The binder covers a surface of strands, adjoining loops and a short helical stretch on the pyridoxamine 5'-phosphate oxidase family protein from Nocardioides islandensis. All complexes described here are modeled, and the binding outcomes are predictions drawn from them rather than measurements.

Target sequence: MVTSTAPDGALHARPMTPQQVTDDLEAWFFISRSSEHAADLVARPRVNLSFQGSGDWLSVAGKAAIVDDRRLAEEMWNPVVDAWFPDGPGDPDVVLLRVAAESAEYWKAPGGRVASVLSFVKAKLNGRPLEGESGAVDVA

Starting binder, 84 residues: HDRDGDRDRDRDRERKRRLFERLFGPREREYNAPYRARAAALRRMGRGGVISEAEAQRLIDVAEYDKNAALLVIKLFILIILRA

Predicted complex (target, then binder):
């Protein structure tokens, strides 16, 4: 889920599938240029990426940019994406969303239990984790 | 010169790379095993005529796409932890 801010300050989350993650801590997505979501991201680039897996959760605070790069879109293209963008990577409405991660929070349910003590980790890329908010990481 | 600094940077990069592989490898196996089982089942349905072979392949491609996306999320988290 990618969360953006509307002009009235409301937060809106939309399902978006990451296409690539770089060693520079960027997540890349396809997005419609004409979408309200893309307009919101251009105007207010601070975003949250939220992910839920089996027994783990990740929240990433980051900064979004629209990247109009046809060559890169073609390189990242996958036939599964044709279902969302049937005109293919040459469609002028298809652009890239780059989200540069700034900080993250992670939760894990230990041992797959339903009732949960969650392990918690908070990381800030331009600083050390906040003291007193760092959860235990299960090393066992 | 900077040779001792270069060696320290190389050792640190190598250590982080090994730690990444140690953290990522089990998660990769965890996601690949269900995907392989699903792909095998879809291939059997296509050969058995339950669905067309083309539809079976499309569903296999979707399953792989979803598995790869989940692994990208795990990669992002591990990279954030190692950078912190």
């Amino acid at each position: 889920m990618v969360t953006s801010t509307a002009p009235d300050g409301a937060l809106h989350a939309r399902p978006m599938t990451p296409q690539q993650v770089t060693d520079d801590l960027e997540a890349w997505f396809f997005i419609s240029r004409s979408s309200e979501h893309a307009a919101d991201l251009v105007a207010r680039p601070r975003v949250n990426l939220s992910f839920q897996g089996s027994g783990d959760w990740l929240s990433v605070a980051g900064k979004a940019a629209i990247v109009d790069d046809r060559r890169l879109a073609e390189e990242m293209w996958n036939p599964v994406v044709d279902a969302w963008f049937p005109d293919g990577p040459g469609d002028p409405d298809v652009v890239l969303l780059r989200v540069a991660a700034e900080s993250a929070e992670y939760w894990k349910a230990p041992g797959g239990r339903v009732a949960s003590v969650l392990s918690f980790v908070k990381a800030k890329l331009n600083g050390r984790p906040l003291e007193g908010e760092s959860g235990a990481v299960d090393v066992a | 010169h900077d040779r001792d600094g270069d060696r320290d940077r190389d050792r640190d990069r190598e250590r982080k790379r090994r730690l990444f592989e140690r953290l990522f490898g089990p998660r990769e196996r965890e996601y690949n095993a269900p995907y392989r089982a699903r792909a095998a089942a879809l291939r059997r349905m296509g050969r058995g005529g339950v669905i067309s072979e083309a539809e079976a392949q499309r569903l296999i491609d979707v399953a792989e796409y979803d598995k790869n996306a989940a692994l990208l999320v795990i990669k992002l988290f591990i990279l954030i932890i190692l950078r912190a």

The binder lies against the target mainly through its second helix. Replacements always refer to the binder, and each candidate is compared with the template, the best design up to that point.

When Y65E+L72M+K75L+F77P is introduced into the starting template, predicted binding is greatly weakened. No reliable complex emerges, so the explanation rests on the original contacts. Binder Tyr65 hydrogen-bonds to target Gln19 and packs against Thr17, Asn78, Val80 and Val81, a surface glutamate would cover poorly. Leucine cannot keep the hydrogen bond from binder Lys75 to the target Val21 backbone, and proline probably disrupts the helix.

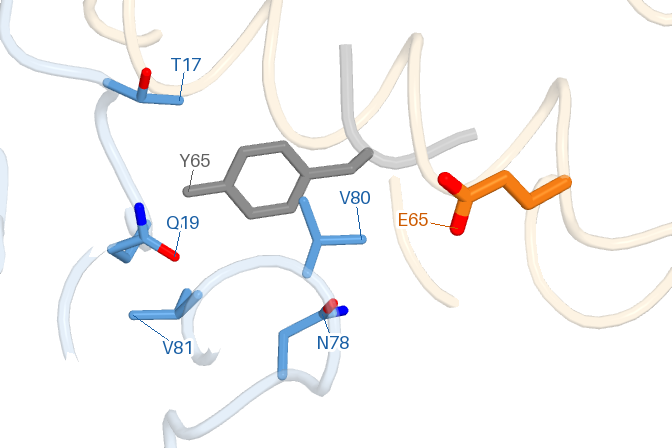
Y65E, overlaid on the template pose near target Thr17, Gln19 and Val80, with the old side chain gray, the new one orange and target residues blue. Dashes in these pictures mark polar contacts in a single prediction; the description keeps to bonds found in a majority of the models.

Following V62A+A69S+K75L+I80L, modeled binding is sharply reduced, and the binder has no dependable placement. The replacements look mild, but the Lys75 hydrogen bond again cannot form, and alanine offers target Val80 less surface than valine does. Leucine also reshapes position 80, where binder Ile80 fits among target Leu25, Val60, Ala104 and Leu125.

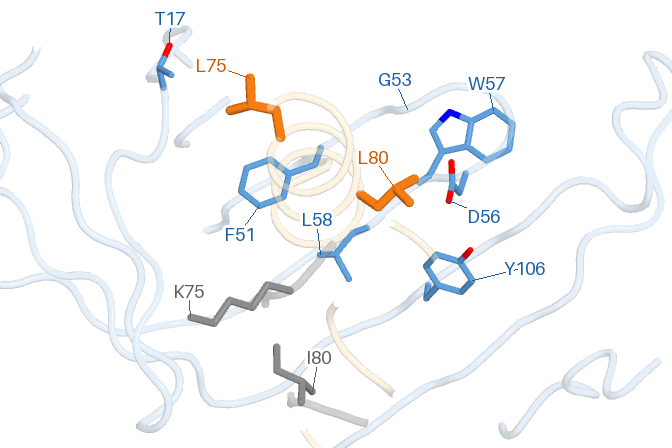
I80L and K75L, overlaid on the template pose, with target Phe51, Leu58 and Tyr106.

The R27Y+L76A+F77W+R83E combination markedly reduces predicted affinity, leaving the pose uncertain. Alanine removes most of the side chain that meets target Val21 and Leu25, while tryptophan adds bulk beside Leu58 and Tyr106. Binder Arg27 forms a salt bridge with target Asp56, and binder Arg83 hydrogen-bonds to the Asp23 backbone. Glutamate at 83 would instead bring negative charge toward that acidic loop.

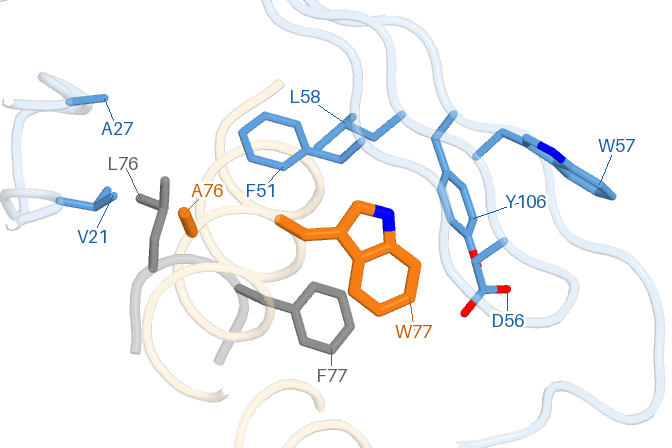
F77W and L76A, with target Val21, Phe51, Leu58 and Tyr106.

With D61F+A69G+L79F+I80R in place, computed binding falls steeply and no convincing complex forms. Arginine introduces a charge into the nonpolar site of binder Ile80, a plausible cost. Glycine also tends to destabilize helices and gives up the methyl group with which binder Ala69 meets target Pro18.

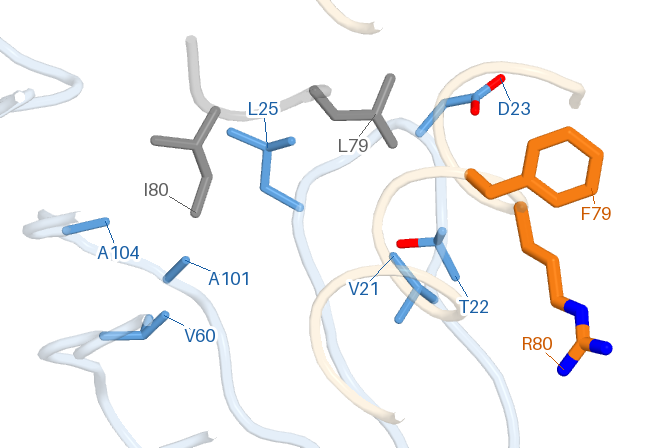
I80R and L79F, overlaid on the template pose, with target Leu25, Val60 and Ala104.

L76F+F77H+L79K+R83Q, compared with the template, is predicted to reduce affinity substantially, without a settled pose. Binder Leu76, Leu79 and Arg83 all lean on target Leu25, and Phe77 covers Leu58 and Tyr106. Changing them together alters both the shape and the polarity of this patch, so no single cause stands out.

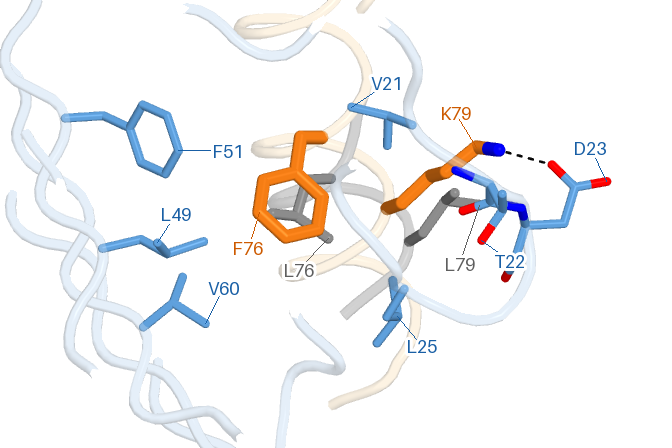
L76F and L79K, with target Val21, Asp23, Leu25 and Phe51.

One would expect the R27N+L79A+I80K+R83Y variant to bind much more weakly than the template, and its position on the target is unresolved. Lysine at 80 would place a charge among hydrophobic side chains. Alanine at 79 offers target Leu25 little to pack against, and both arginines that make polar contacts are gone.

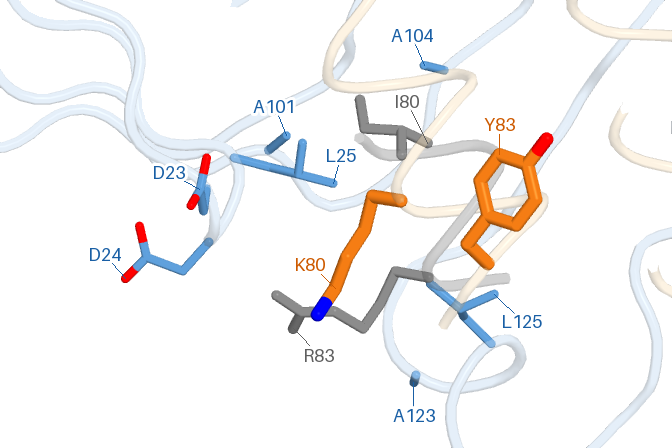
I80K and R83Y, with target Asp23, Leu25, Ala104 and Leu125.

When R27H+L72F+L79I+R83K is introduced, predicted binding is severely weakened, again without a trustworthy complex. The chemistry is largely conserved, which suggests that shape matters. Binder Leu72 lies along the target strand from Gln19 to Val21, where a rigid ring may fit poorly, and lysine may not reproduce the hydrogen-bond geometry of binder Arg83.

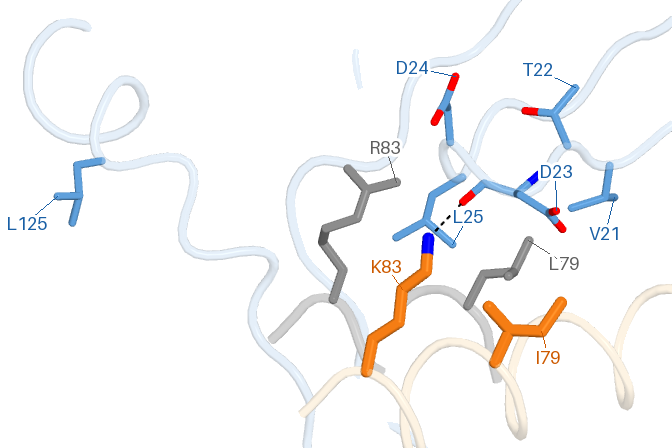
R83K and L79I, with target Asp23, Asp24 and Leu25.

Following R22E+L23A+E28Q+L76M, modeled binding is enhanced, and this candidate becomes the template. Binder Leu76 packs against target Val21 and Leu25, whereas Met76 reaches Val21, Phe51 and Leu58, perhaps because its unbranched chain adapts to the nonpolar surface. The pose shifts, bringing binder Phe77 against target Asp56, Leu79 against Asp23 and Ile80 against Leu58.

In exchange, binder Tyr65 leaves target Val81, and binder Arg27 loses both its salt bridge with Asp56 and its unfavorable proximity to Lys108. The other three replacements, in the first helix, make no lasting target contact, but they could influence the fold, so the gain cannot be assigned to methionine alone.

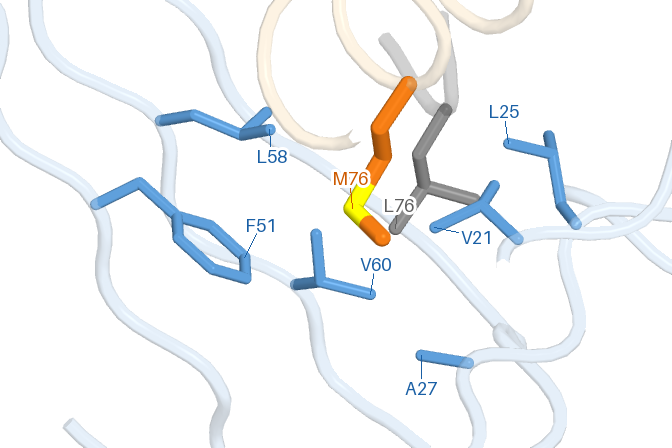
L76M, with target Val21, Leu25, Phe51 and Leu58.

The D61E+V73I+M76T+I81K combination strongly reduces computed affinity and yields no reliable pose. Threonine is short, polar and poorly suited to a helix, so it probably cannot fill the site of binder Met76. Lysine also puts a charge where binder Ile81 rests on target Tyr106.

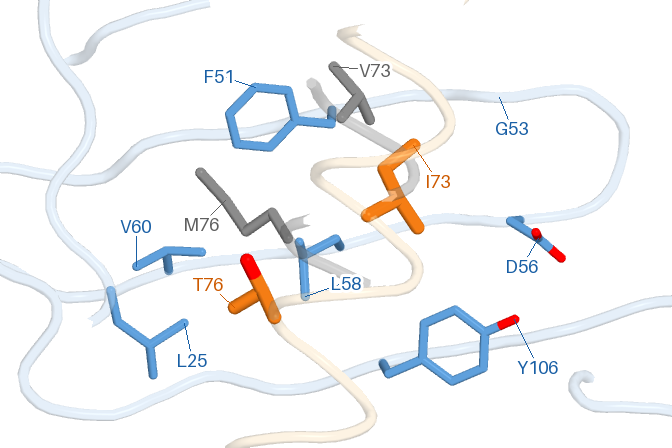
M76T and V73I, with target Leu25, Phe51, Leu58 and Tyr106.

With R18E+V62I+I74L+M76F in place, predicted binding falls. Binder Phe76 keeps target Val21 and Phe51, gives up Leu58, and adds Leu25, Ala27, Leu49, Val60 and Ala101, while binder Leu79 loses Asp23. Positions 18 and 74 stay off the interface, and 62 still only grazes target Val80. The broader packing does not explain the decline, although the ring may be a strained fit.

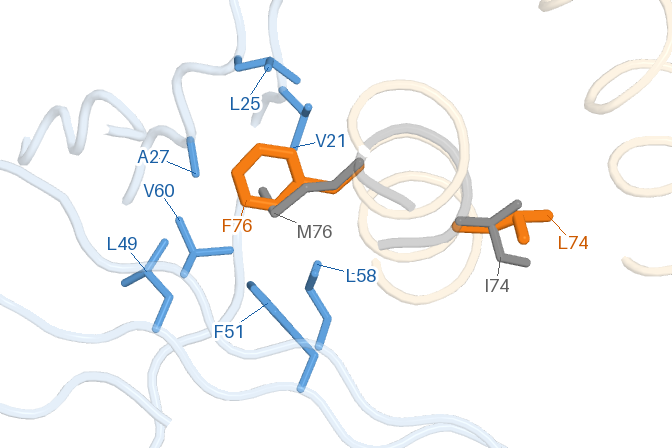
M76F and I74L, with target Val21, Leu25, Leu49 and Phe51.

F77Q+L79A+I80R+I81V is predicted to reduce affinity greatly, with no well-defined complex. Arginine again enters the nonpolar site at 80, now formed by target Leu25, Leu58 and Ala104. Glutamine gives up the ring with which binder Phe77 covers target Asp56, Trp57, Leu58 and Tyr106, and the smaller residues at 79 and 81 probably thin the surrounding packing.

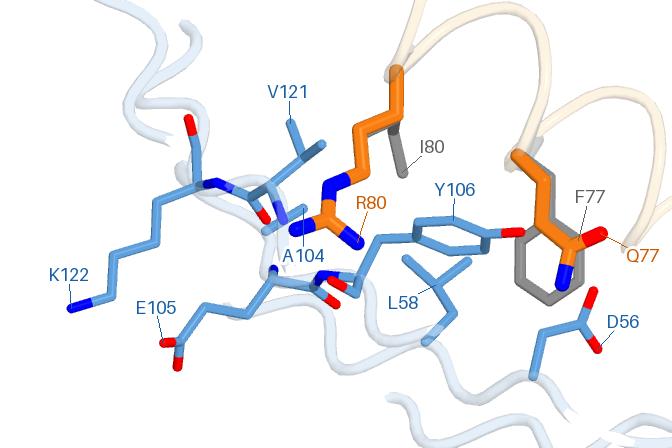
I80R and F77Q, overlaid on the template pose, with target Leu58, Ala104 and Tyr106.

One would expect the R27V+V73I+M76L+F77R variant to bind about as tightly as the template, which is retained. Binder Arg77 trades packing on target Trp57 and Leu58 for a salt bridge with Asp56, while keeping Tyr106. Binder Leu76 maintains the methionine's contacts and adds target Leu25, and Ile73 reaches Pro18 as well as Phe51. These positions appear to allow alternatives, though gains and losses may cancel.

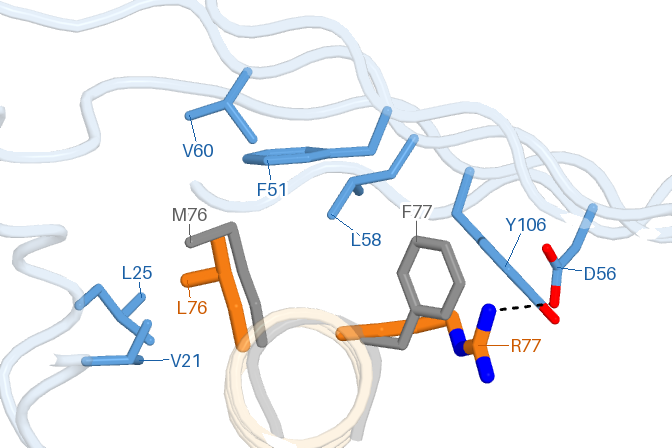
M76L and F77R, with target Val21, Phe51, Asp56 and Tyr106.

When D61Y+L72P+K75Q+I81V is introduced, modeled binding is drastically weakened and the pose becomes uncertain. Proline at 72 probably distorts the helix where it crosses the target strand. Neutral glutamine also cannot keep the salt bridge that binder Lys75 makes with target Asp23 in this template.

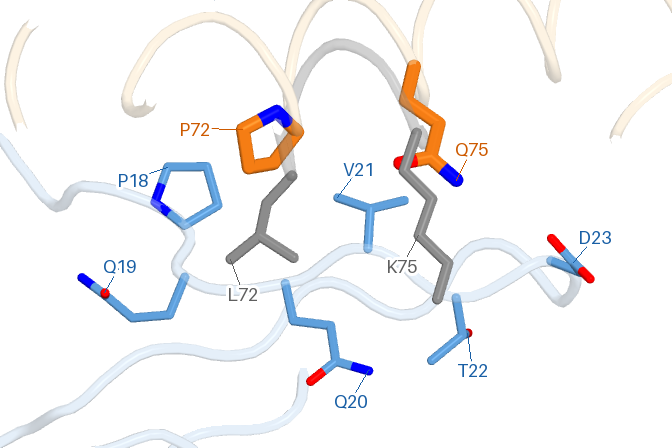
L72P and K75Q, with target Gln19, Gln20, Val21 and Asp23.

Following V62E+L72Q+M76I+A84V, predicted binding is heavily reduced, and no dependable complex forms. Glutamine makes the contact of binder Leu72 more polar, and isoleucine, branched near the backbone, may not extend toward target Phe51 and Leu58 as methionine does. Positions 62 and 84 have little or no target contact to lose.

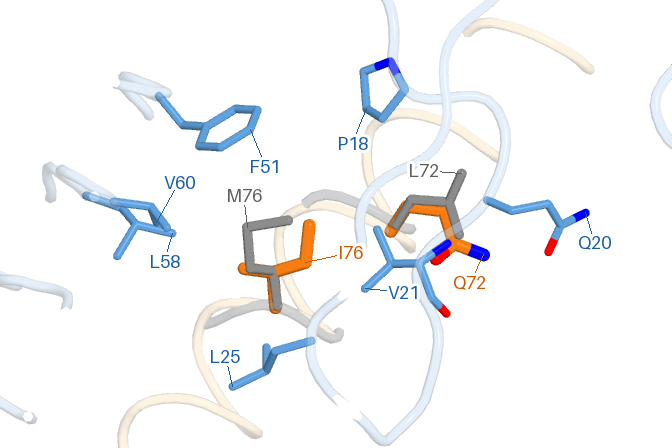
M76I and L72Q, overlaid on the template pose, with target Val21, Phe51 and Leu58.

The L19I+R27K+F77R+I81A combination enhances predicted affinity and is carried forward as the template. Binder Arg77 keeps only target Tyr106 among the phenylalanine's partners, with no salt bridge to Asp56 this time. Binder Ala81 withdraws from Tyr106 and just brushes Leu118, while positions 19 and 27 remain off the interface.

The contacts do not explain this gain. Arginine can lie against an aromatic ring while leaving its charge solvated, and alanine favors helices and may give it room. However, F77R also appears in the preceding neutral candidate, so its benefit, if any, is not isolated.

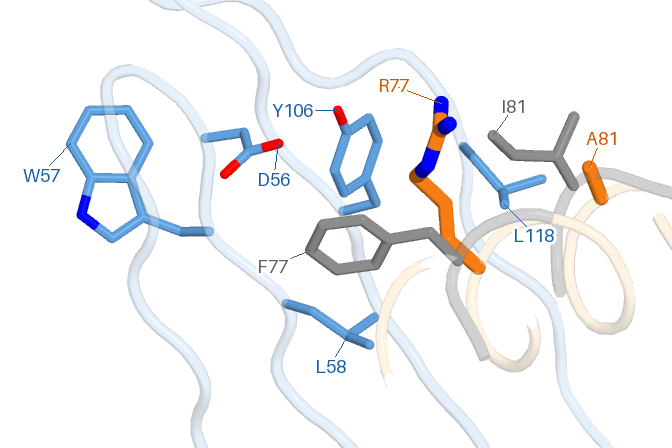
F77R and I81A, with target Asp56, Tyr106 and Leu118.

With R77Y+I80F+R83E+A84E in place, computed binding falls, although the shifted pose makes many new contacts. Binder Tyr77 hydrogen-bonds to the backbone of target Trp57 and Leu58, and Phe80 extends to Val60, Ala101, Val137 and Val139. Binder Glu84 hydrogen-bonds to target Tyr106 and pairs with Lys122, and binder Arg15 reaches Lys124 and Leu125. Binder Glu83, however, loses the hydrogen bond to the target Asp23 backbone and most of its Leu25 packing, which may outweigh the additions.

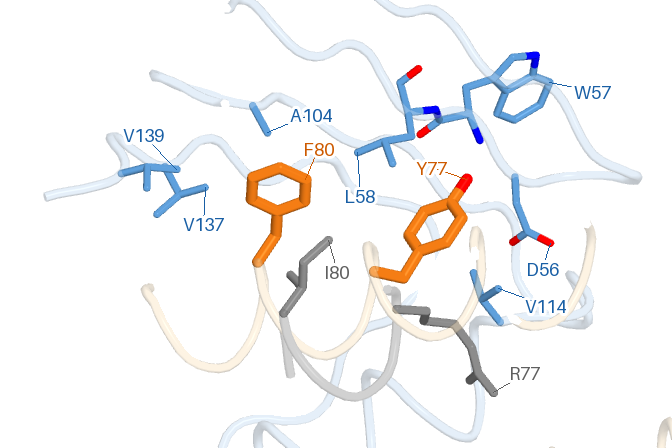
I80F and R77Y, with target Trp57, Leu58, Val137 and Val139.

Y65M+L72S+M76Y+I80W is predicted to reduce affinity sharply, leaving the binder without a reliable placement. Methionine cannot reproduce the hydrogen bond from binder Tyr65 to target Gln19, and serine is too small to cover the strand as leucine does. Large rings at both 76 and 80 may also crowd the area around target Leu25 and Leu58.

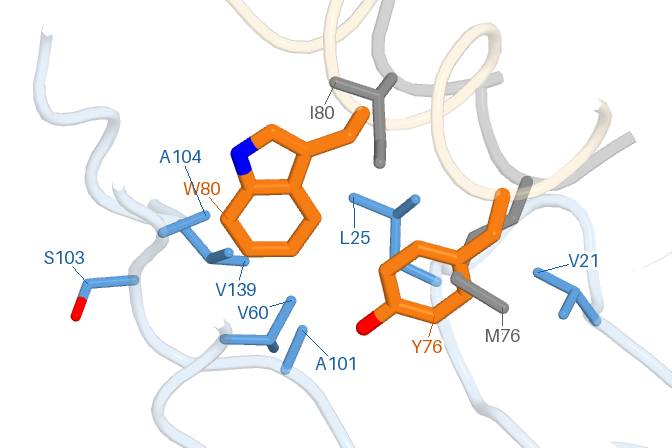
M76Y and I80W, with target Val21, Leu25, Val60 and Ala104.

One would expect the A23L+A69T+L72N+R77A variant to bind far more weakly than the template. In a shifted pose, binder Asn72 hydrogen-bonds to the backbone of target Pro18 and Gln19 in place of packing against them, and Ala77 loses Tyr106. Binder Thr69 meets target Thr17, and the first helix gains contacts, including binder Leu23 with target Phe120 and Val121. These apparently do not compensate for the packing lost along the second helix.

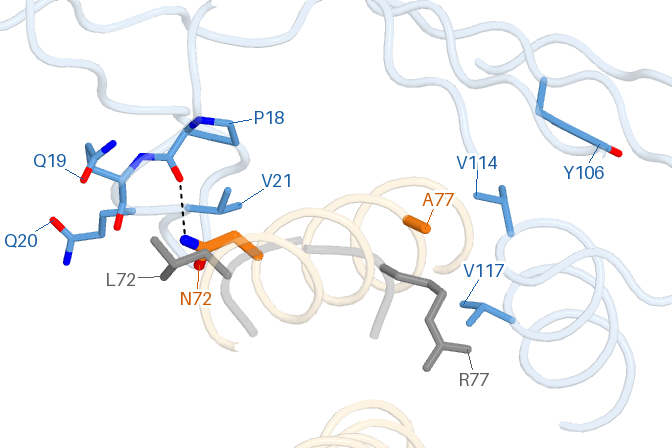
L72N and R77A, with target Pro18, Gln19, Val21 and Tyr106.

When L72F+K75R+I80L+A84N is introduced, predicted binding is greatly weakened, with no credible pose. Charge and hydrophobicity are preserved at 72, 75 and 80, but each side chain changes shape. L72F and I80L both appear in earlier candidates with large losses, which suggests a close fit at these sites without establishing either as the cause.

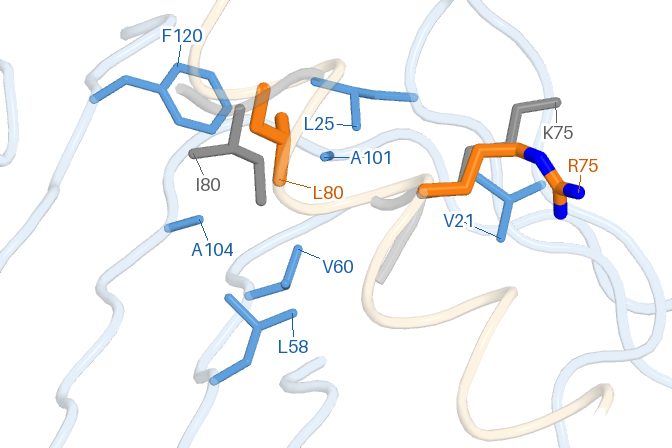
I80L and K75R, overlaid on the template pose, with target Val21, Leu25 and Leu58.

The best design overall carries L19I+R22E+L23A+R27K+E28Q+L76M+F77R+I81A. It is predicted to bind better than the starting design, and its interface is modeled with confidence.

Final binder: HDRDGDRDRDRDRERKRRIFEEAFGPKQREYNAPYRARAAALRRMGRGGVISEAEAQRLIDVAEYDKNAALLVIKMRILIALRA

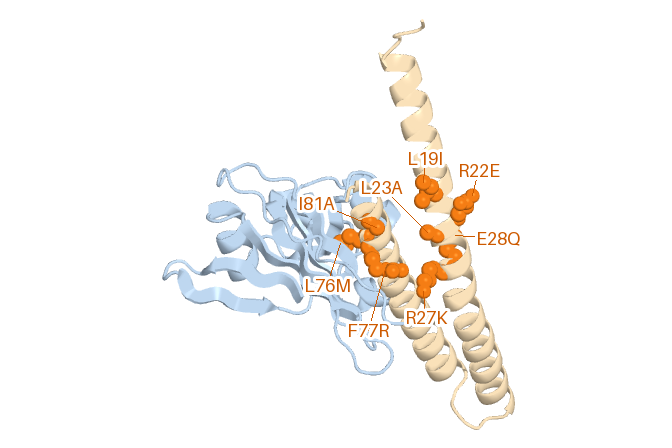
The final complex, with the target pale blue, the binder pale orange and side chains that differ from the start as orange spheres.

For this target, the predictions favor a continuous helix with medium-sized nonpolar side chains facing target Val21, Leu25, Phe51, Leu58 and Ala104. Binder Leu72, Leu79 and Ile80 belong to every well-scoring design, together with methionine or leucine at 76 and valine or isoleucine at 73. Polar contacts flank this core: binder Tyr65 bonds to target Gln19, Lys75 to the Val21 backbone and Asp23, and Arg83 to the Asp23 backbone. Against target Tyr106, position 77 accepts phenylalanine or arginine, the latter paired with alanine at 81 in the best design.

Because replacements always come in groups, these preferences are inferences. The predictions argue against proline within the helix, charge at 80, large rings at 72, 76 or 80, small or polar residues at 72 or 76, and glutamate at 83. They favor preserving the compact fit of the second helix over adding contacts that displace it.